# Designing a minibinder against a DjlA N-terminal domain-containing protein

The target was a co-chaperone DjlA N-terminal domain-containing protein from Planctomycetia, and the sequence used may represent just one of its domains.

Target sequence: MATIQGIAGSKEAAIIARIVHPEKDDAPDDDIARAMLRLSLDQSDLDRLHELVVKNQDDALTPAEKTELESYLRISLMIDLMHAKALCTLKKHG

Starting design, an 81-residue minibinder: SEEEKEAIYRFAERFLERMEAFIRRVRRRGDEELARALERVVERLREMMPVVPASLALLLFGEAEEEFEEIKREIEEEDEA

Co-folded model of the target and the binder:
Amino acid sequence: MATIQGIAGSKEAAIIARIVHPEKDDAPDDDIARAMLRLSLDQSDLDRLHELVVKNQDDALTPAEKTELESYLRISLMIDLMHAKALCTLKKHG
Amino acid sequence: SEEEKEAIYRFAERFLERMEAFIRRVRRRGDEELARALERVVERLREMMPVVPASLALLLFGEAEEEFEEIKREIEEEDEA
């Protein structure tokens, strides 16, 4: 039920949504969609995210680490959604 | 409240089931890259449920649902063409 503007950190989410949907009725340029597919957390961030997930399973997170994990998960979800959307765009053109 | 938490988790699980069913449909079409991208979304959402407060989970699942329906609509348009 919530919109992207209703998510914590809503300014960032709204900016990203406008990047993904630049103009109504216009598909993103294929070069832009391909660049979006290359967006990812670098390896050190992926390693940290994994570490935090494991610590959470062991109920071993500090409050600061819990906040850090929440931020990583929100960013990762945003990236994964952008990947799916970009693939739909390229599929339409291909 | 406990009742609200239960409702949020039921919504989340029902939504994840819908996504998984759609992923199987996408895979049957041969769209393996898109299927894997959608699986990553499902995995992320499942990782979030035990971590984030239920109210934040509701917001994030709502965002994922909006994007999922748009993707589904685009695939359905392709099927009609």
């Amino acid at each position: 039920m919530a919109t992207i503007q209703g998510i914590a950190g809503s300014k960032e989410a709204a900016i990203i949504a406008r990047i993904v949907h630049p103009e109504k009725d216009d598909a993103p340029d294929d070069d832009i969609a391909r660049a979006m597919l290359r967006l990812s957390l670098d390896q050190s961030d992926l390693d940290r995210l994994h570490e935090l997930v494991v610590k959470n399973q062991d109920d071993a997170l500090t409050p600061a680490e819990k906040t850090e994990l929440e931020s990583y998960l929100r960013i990762s979800l945003m990236i994964d959604l952008m990947h799916a959307k970009a693939l739909c765009t390229l599929k339409k053109h291909g | 409240s406990e009742e609200e938490k239960e409702a949020i988790y039921r919504f989340a699980e029902r939504f994840l089931e819908r996504m998984e069913a759609f992923i199987r449909r996408v895979r049957r079409r041969g769209d393996e890259e898109l299927a894997r991208a959608l699986e990553r979304v499902v995995e992320r959402l499942r990782e979030m449920m035990p971590v984030v407060p239920a109210s934040l989970a509701l917001l994030l699942f709502g965002e994922a649902e909006e994007e999922f329906e748009e993707i589904k609509r685009e695939i359905e348009e392709e099927d009609e063409a």

The site lay mainly along one helical stretch of the target, where the nonpolar L69, L73, L77, L81, A84 and L87 were bordered by the charged E70, R74, D80, K85 and K91. The binder faced it chiefly with helices 2 and 3.

All structures here were predicted, and each outcome came from comparing computed interfaces, with nothing measured. Every mutant was built on, and compared with, the best design at that point, called the parent sequence. Mutations always refer to the binder.

## 1. L59E

L59, in binder helix 3, had no consistent contact with the target. Its replacement by glutamate was predicted to boost binding, and the mutant became the parent sequence.

E59 found no stable partner in this model either, although binder A64 now rested against target L81. A charge may have suited this position near target R74 better than an unused leucine, but the contacts did not establish the cause.

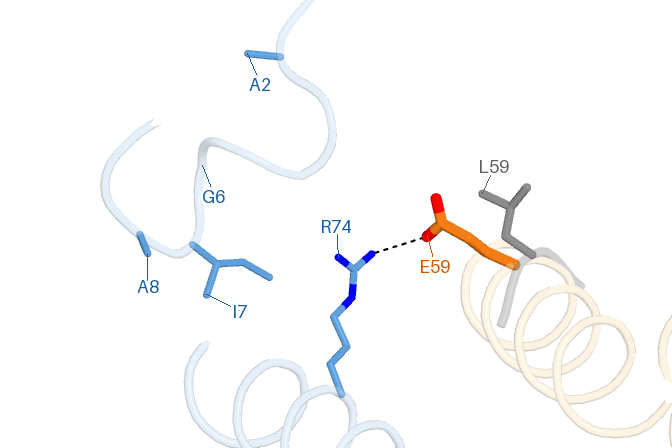
L59E near target I7 and R74, with the old side chain in gray, the new one in orange and target residues in blue. Only one of the repeated predictions is pictured each time, with dashes for its possible hydrogen bonds; the text follows the consensus of the predictions, so the two can differ.

## 2. L45A/E67A

L45 in helix 2 lay against target L77, while E67 in helix 3 grazed target L81 and K85. Predicted binding was much weaker with both cut back to alanine, so the parent sequence stayed.

A45 no longer reached the target, and A67 kept only a faint contact with L81. Removing the leucine probably left a hydrophobic gap, and removing the glutamate took a negative charge away from K85. The share of each was unresolved.

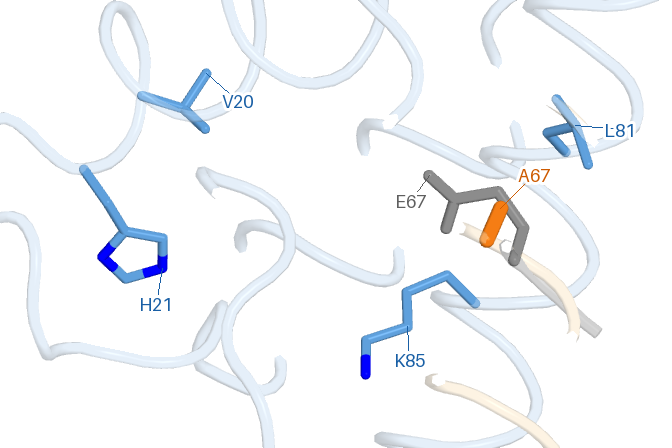
E67A beside target L81 and K85.

## 3. L34I/V51N

These positions sat at opposite ends of helix 2, with L34 against target A84 and V51 against target L69 and L73. The mutant came out far ahead in the prediction, and both mutations were carried forward.

I34 nestled against target L87, C88 and K91. N51 retained L69 and formed a hydrogen bond with target N56, while the contact between binder A64 and target L81 disappeared. The branched isoleucine may have fitted its patch better, and asparagine supplied an amide that valine lacked. Either or both could have produced the gain.

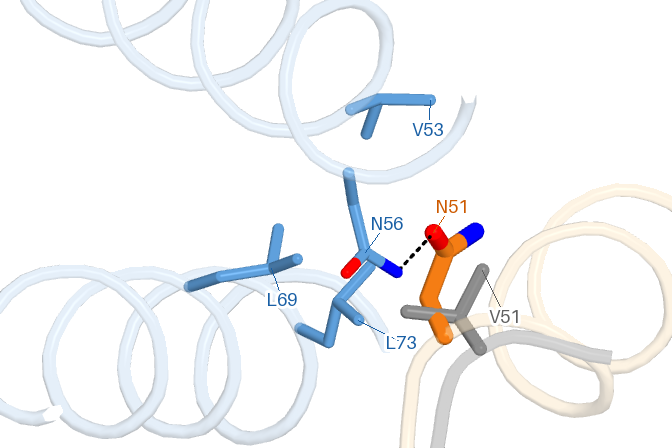
V51N among target V53, N56, L69 and L73.

## 4. E43R

E43 in helix 2 made no lasting contact with the target. Reversing its charge was predicted to be harmless but no help, and the mutation was not kept.

R43 also stayed clear of the target, which probably explained why its charge mattered so little.

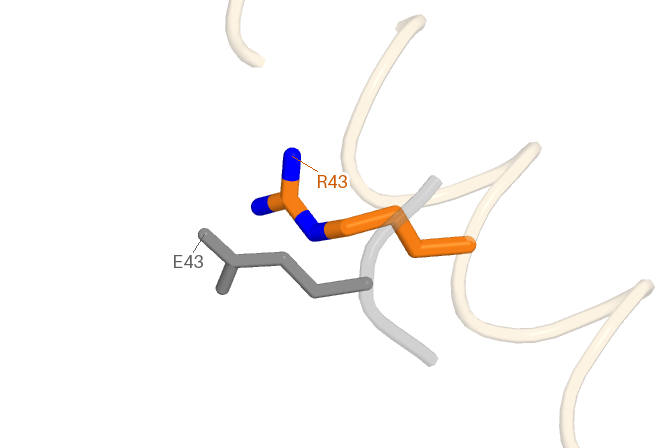
E43R, with no target residue near enough to be drawn.

## 5. R44M/E63S

R44 in helix 2 leaned on target S76 and L77 and formed a salt bridge with target D80. E63 in helix 3 only brushed target A2. Together, the mutations were predicted to diminish binding and were discarded.

M44 preserved the contacts with S76 and L77 but had no charge to offer D80. S63 lightly touched target I7, and binder E47 lost contact with target L73. The missing salt bridge was the likeliest cause, although R44M was not tested alone.

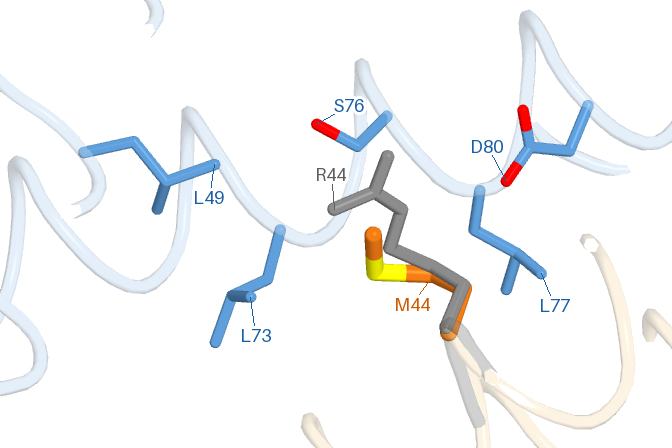
R44M with target S76, L77 and D80.

## 6. M48I

M48 in helix 2 sat against target L73 and L77. Isoleucine here came out ahead in the prediction and entered the parent sequence.

I48 touched the same leucines, so no new partner accounted for the gain. Being shorter and less flexible than methionine, it may have fitted between them more snugly, with less freedom to lose on binding.

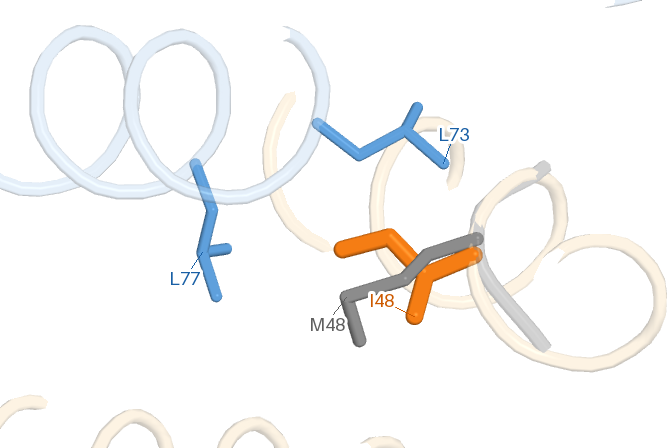
M48I against target L73 and L77.

## 7. R40A

R40 in helix 2 only skimmed target D80. Predicted binding was essentially unchanged with alanine, and the parent sequence was retained.

A40 remained marginally in touch with D80, while the distant salt bridge between binder E78 and target K91 disappeared. R40 apparently added little, perhaps because binder R44 already paired with D80.

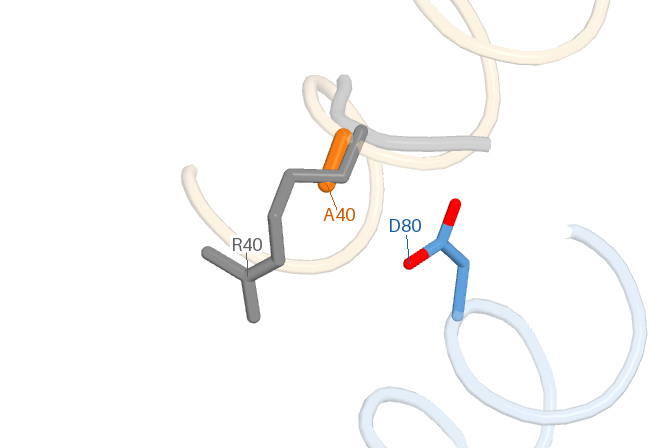
R40A near target D80.

## 8. E20K/E63Y

E20 in helix 1 did not engage the target, and E63 in helix 3 just reached target R74. The mutant came out level in the prediction and was set aside.

K20 remained out of contact, whereas Y63 spread across target L77, M78 and L81. An aromatic ring suited those nonpolar neighbors, but the added contact brought no evident benefit. Burying the tyrosine's hydroxyl group may have carried an offsetting cost.

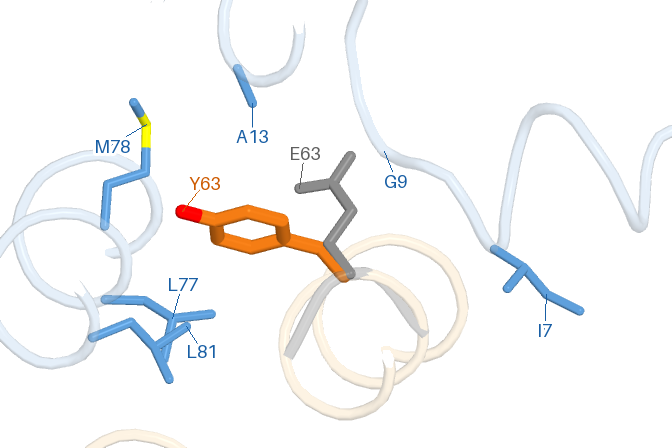
E63Y near target L77, M78 and L81, with the old binder overlaid on the new pose.

## 9. D31F/E78L

D31, in the loop before helix 2, lay against target K91 and formed a salt bridge with it. E78 in helix 3 paired with the same lysine. Replacing both acids was predicted to be neutral, and neither mutation was adopted.

F31 rested on K91, L78 met target K91 and K92, and binder R29 was no longer close to the like charge of K91. Nonpolar contact with the lysines' carbon chains, together with less repulsion, may have compensated for the lost bridges.

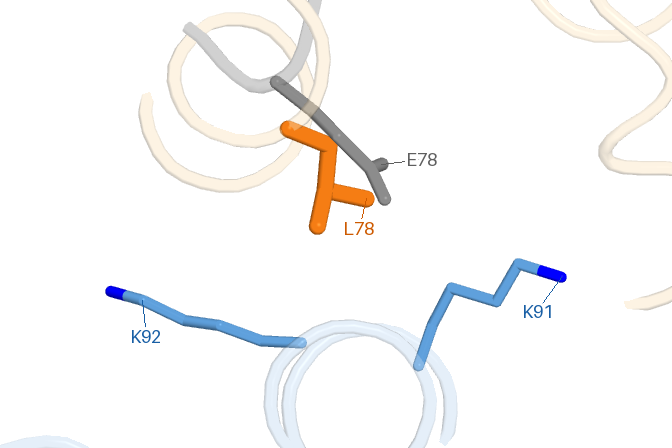
E78L beside target K91 and K92.

## 10. D31F

Here loop residue D31, with its salt bridge to target K91, was mutated alone. The prediction showed no real difference, so the parent sequence stood.

F31 again lay against K91, which no longer paired with binder E78 or sat close to binder R29. Salt bridges at this edge seemed dispensable, as is common where water competes for the charges.

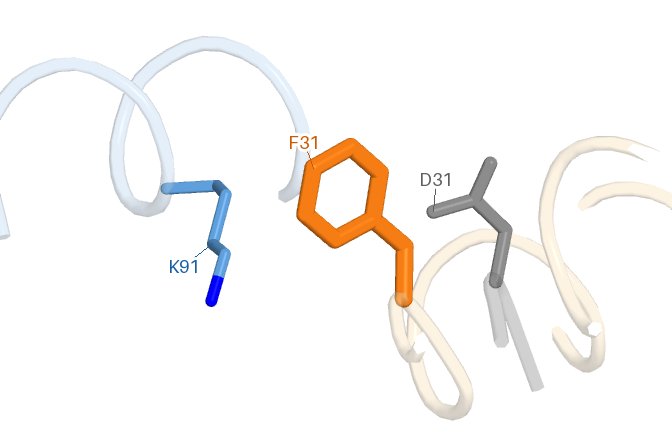
D31F next to target K91.

## 11. R29K

R29 in helix 1 held a positive charge close to that of target K91. Lysine was predicted to be neither helpful nor harmful and was not retained.

K29 had no regular contact with the target. Since removing the close approach gained nothing, the original repulsion was probably weak.

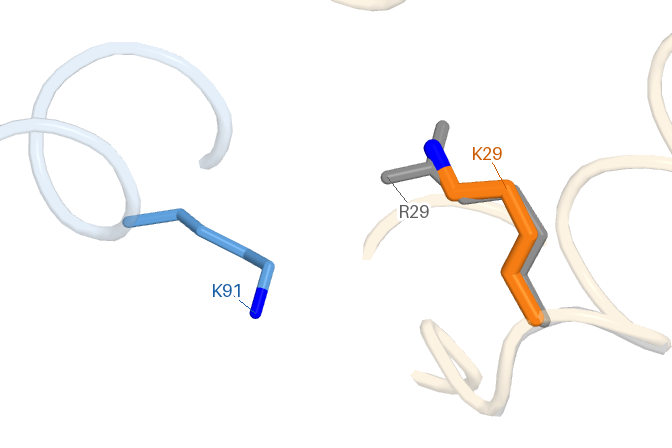
R29K near target K91.

## 12. L56V

L56 in helix 3 rested against target E70. Shortening it to valine left predicted binding much as it was, and leucine stayed.

V56 made only glancing contact with target E70 and R74. Close packing against this charged border apparently contributed little.

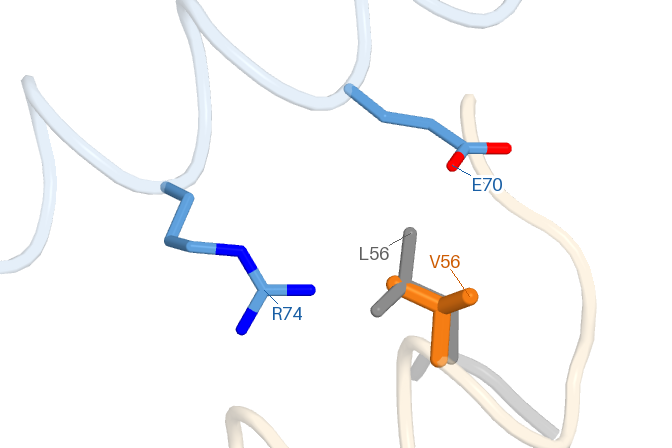
L56V with target E70 and R74.

## 13. E70D

The binder's own E70, in helix 3, formed a salt bridge with target K85. Aspartate was predicted to be harmless, but offered no advantage and was dropped.

D70 kept the bridge, presumably because the flexible lysine could accommodate a shorter partner. With the charge preserved, this mutant did not test whether the bridge was needed.

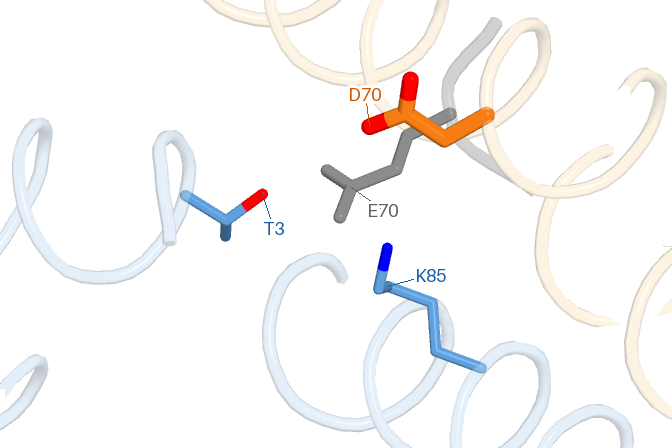
E70D near target T3 and K85.

## 14. D31T

Loop residue D31, which touched and paired with target K91, became threonine. The mutant finished even with the parent sequence in the prediction and was not taken forward.

T31 touched K91 without a salt bridge, and binder R29 was no longer near that lysine. With a small polar residue tolerated as well as a large aromatic one, position 31 appeared undemanding.

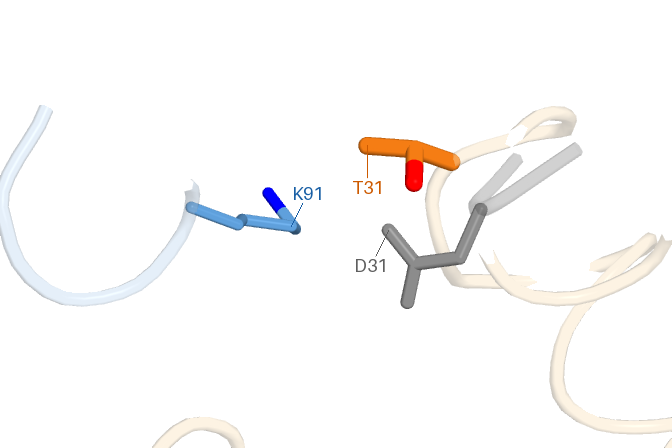
D31T beside target K91.

## 15. R40A/E63Y

In the parent sequence, R40 of helix 2 grazed target D80, and E63 of helix 3 grazed target R74. Combining these mutations had no appreciable effect on predicted binding, and neither was kept.

A40 still brushed D80, Y63 contacted target I7, L77, M78 and L81, and binder E78 lost its bridge to target K91. Because R40A alone had been neutral, the tyrosine again seemed to add contact without a net benefit.

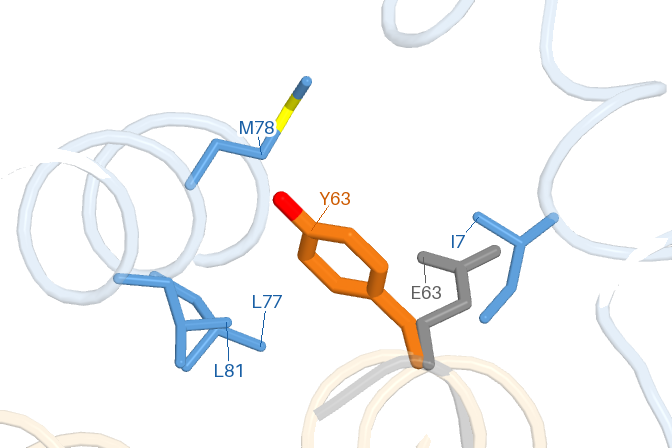
E63Y among target I7, L77, M78 and L81, with the old binder superimposed on the new pose.

## 16. R29E

This mutation reversed the charge of R29, the helix 1 residue close to target K91. Predicted binding was neither stronger nor weaker, so arginine remained.

Glutamate could in principle have attracted K91, but E29 formed no persistent contact. The position was probably too peripheral for its charge to matter.

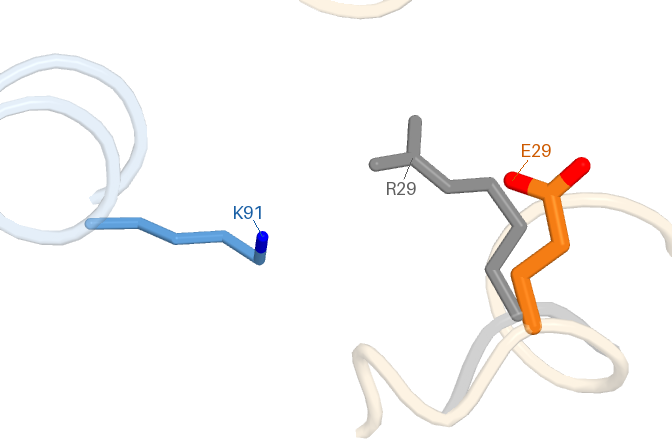
R29E near target K91.

## 17. E78L

E78, the helix 3 residue bridged to target K91, was now mutated alone. Leucine made no meaningful difference in the prediction and was not adopted.

L78 lay against target K91 and K92, and binder E77 gained a salt bridge with K92. Binder D31 stopped packing against K91, and binder R29 was no longer close to it. These flexible side chains seemed able to trade partners at little cost.

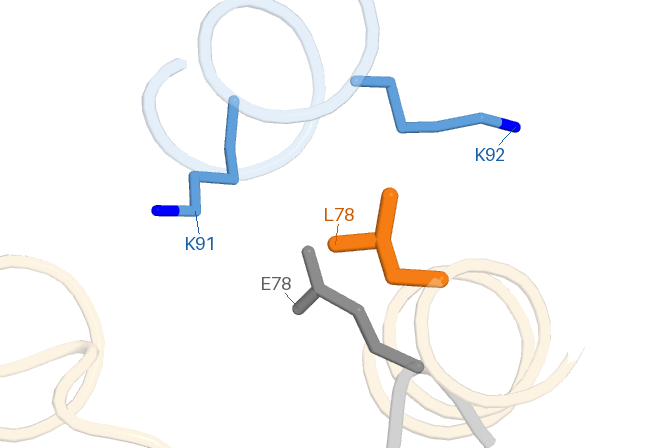
E78L with target K91 and K92.

## 18. L56F

L56, lying against target E70 from helix 3, was enlarged to phenylalanine. The mutation was predicted to be neutral, leaving the parent sequence in place.

F56 reached both E70 and R74 of the target, while binder E78 exchanged its bridge with target K91 for contact with target K92. As valine had also been tolerated, size seemed unimportant at this polar edge.

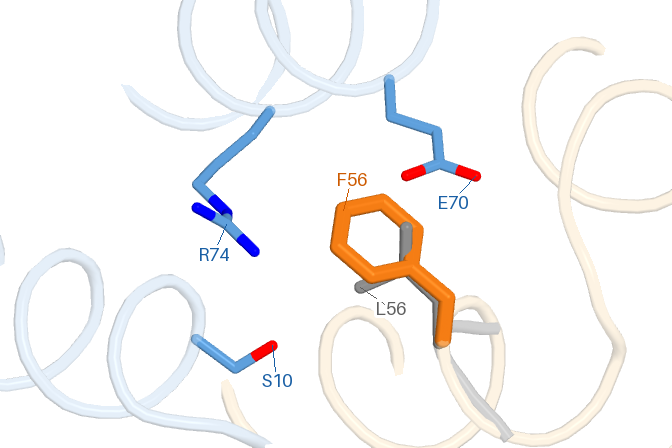
L56F near target S10, E70 and R74, with the old binder laid over the new pose.

## The best design

The best design was the mutant from section 6, which carried L34I/M48I/V51N/L59E. Its interface was modelled with confidence, and it came out far ahead of the starting design in the prediction.

Final sequence: SEEEKEAIYRFAERFLERMEAFIRRVRRRGDEEIARALERVVERLREIMPNVPASLALELFGEAEEEFEEIKREIEEEDEA

In this model binder E59 formed a salt bridge with target R74, offering a possible explanation for the earlier benefit of L59E.

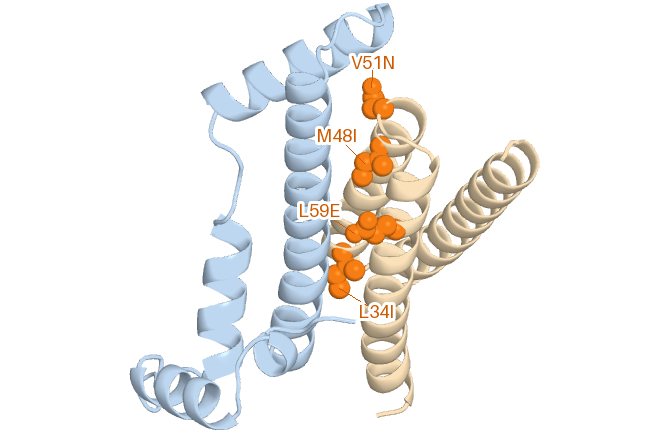
The final complex, with the target in pale blue, the binder in pale orange and the side chains changed from the start as orange spheres.

## What this target wanted from a binder

The predictions favored a nonpolar face along the target's leucine-rich helix. Binder V41, L45, I48 and L60 covered the region of target L73, L77 and L81, with isoleucine preferred to methionine at 48. Binder A37 and I71 met target A84. The largest gain came jointly from isoleucine at 34, against target L87 and C88, and asparagine at 51, hydrogen bonded to target N56.

Around that face, the favored design placed complementary charges: binder R44 opposite target D80, E59 opposite target R74, and E67 and an acid at 70 opposite target K85. The changes to avoid were L45A/E67A and R44M/E63S, each tested only as a pair, which suggested preserving both the central packing and the salt bridges beside it.

The predictions were indifferent to the substitutions tried at binder positions 20, 29, 31, 40, 43, 56 and 78. They gave no reason to add bulk at 56 or 63, or to refine the charges around target K91.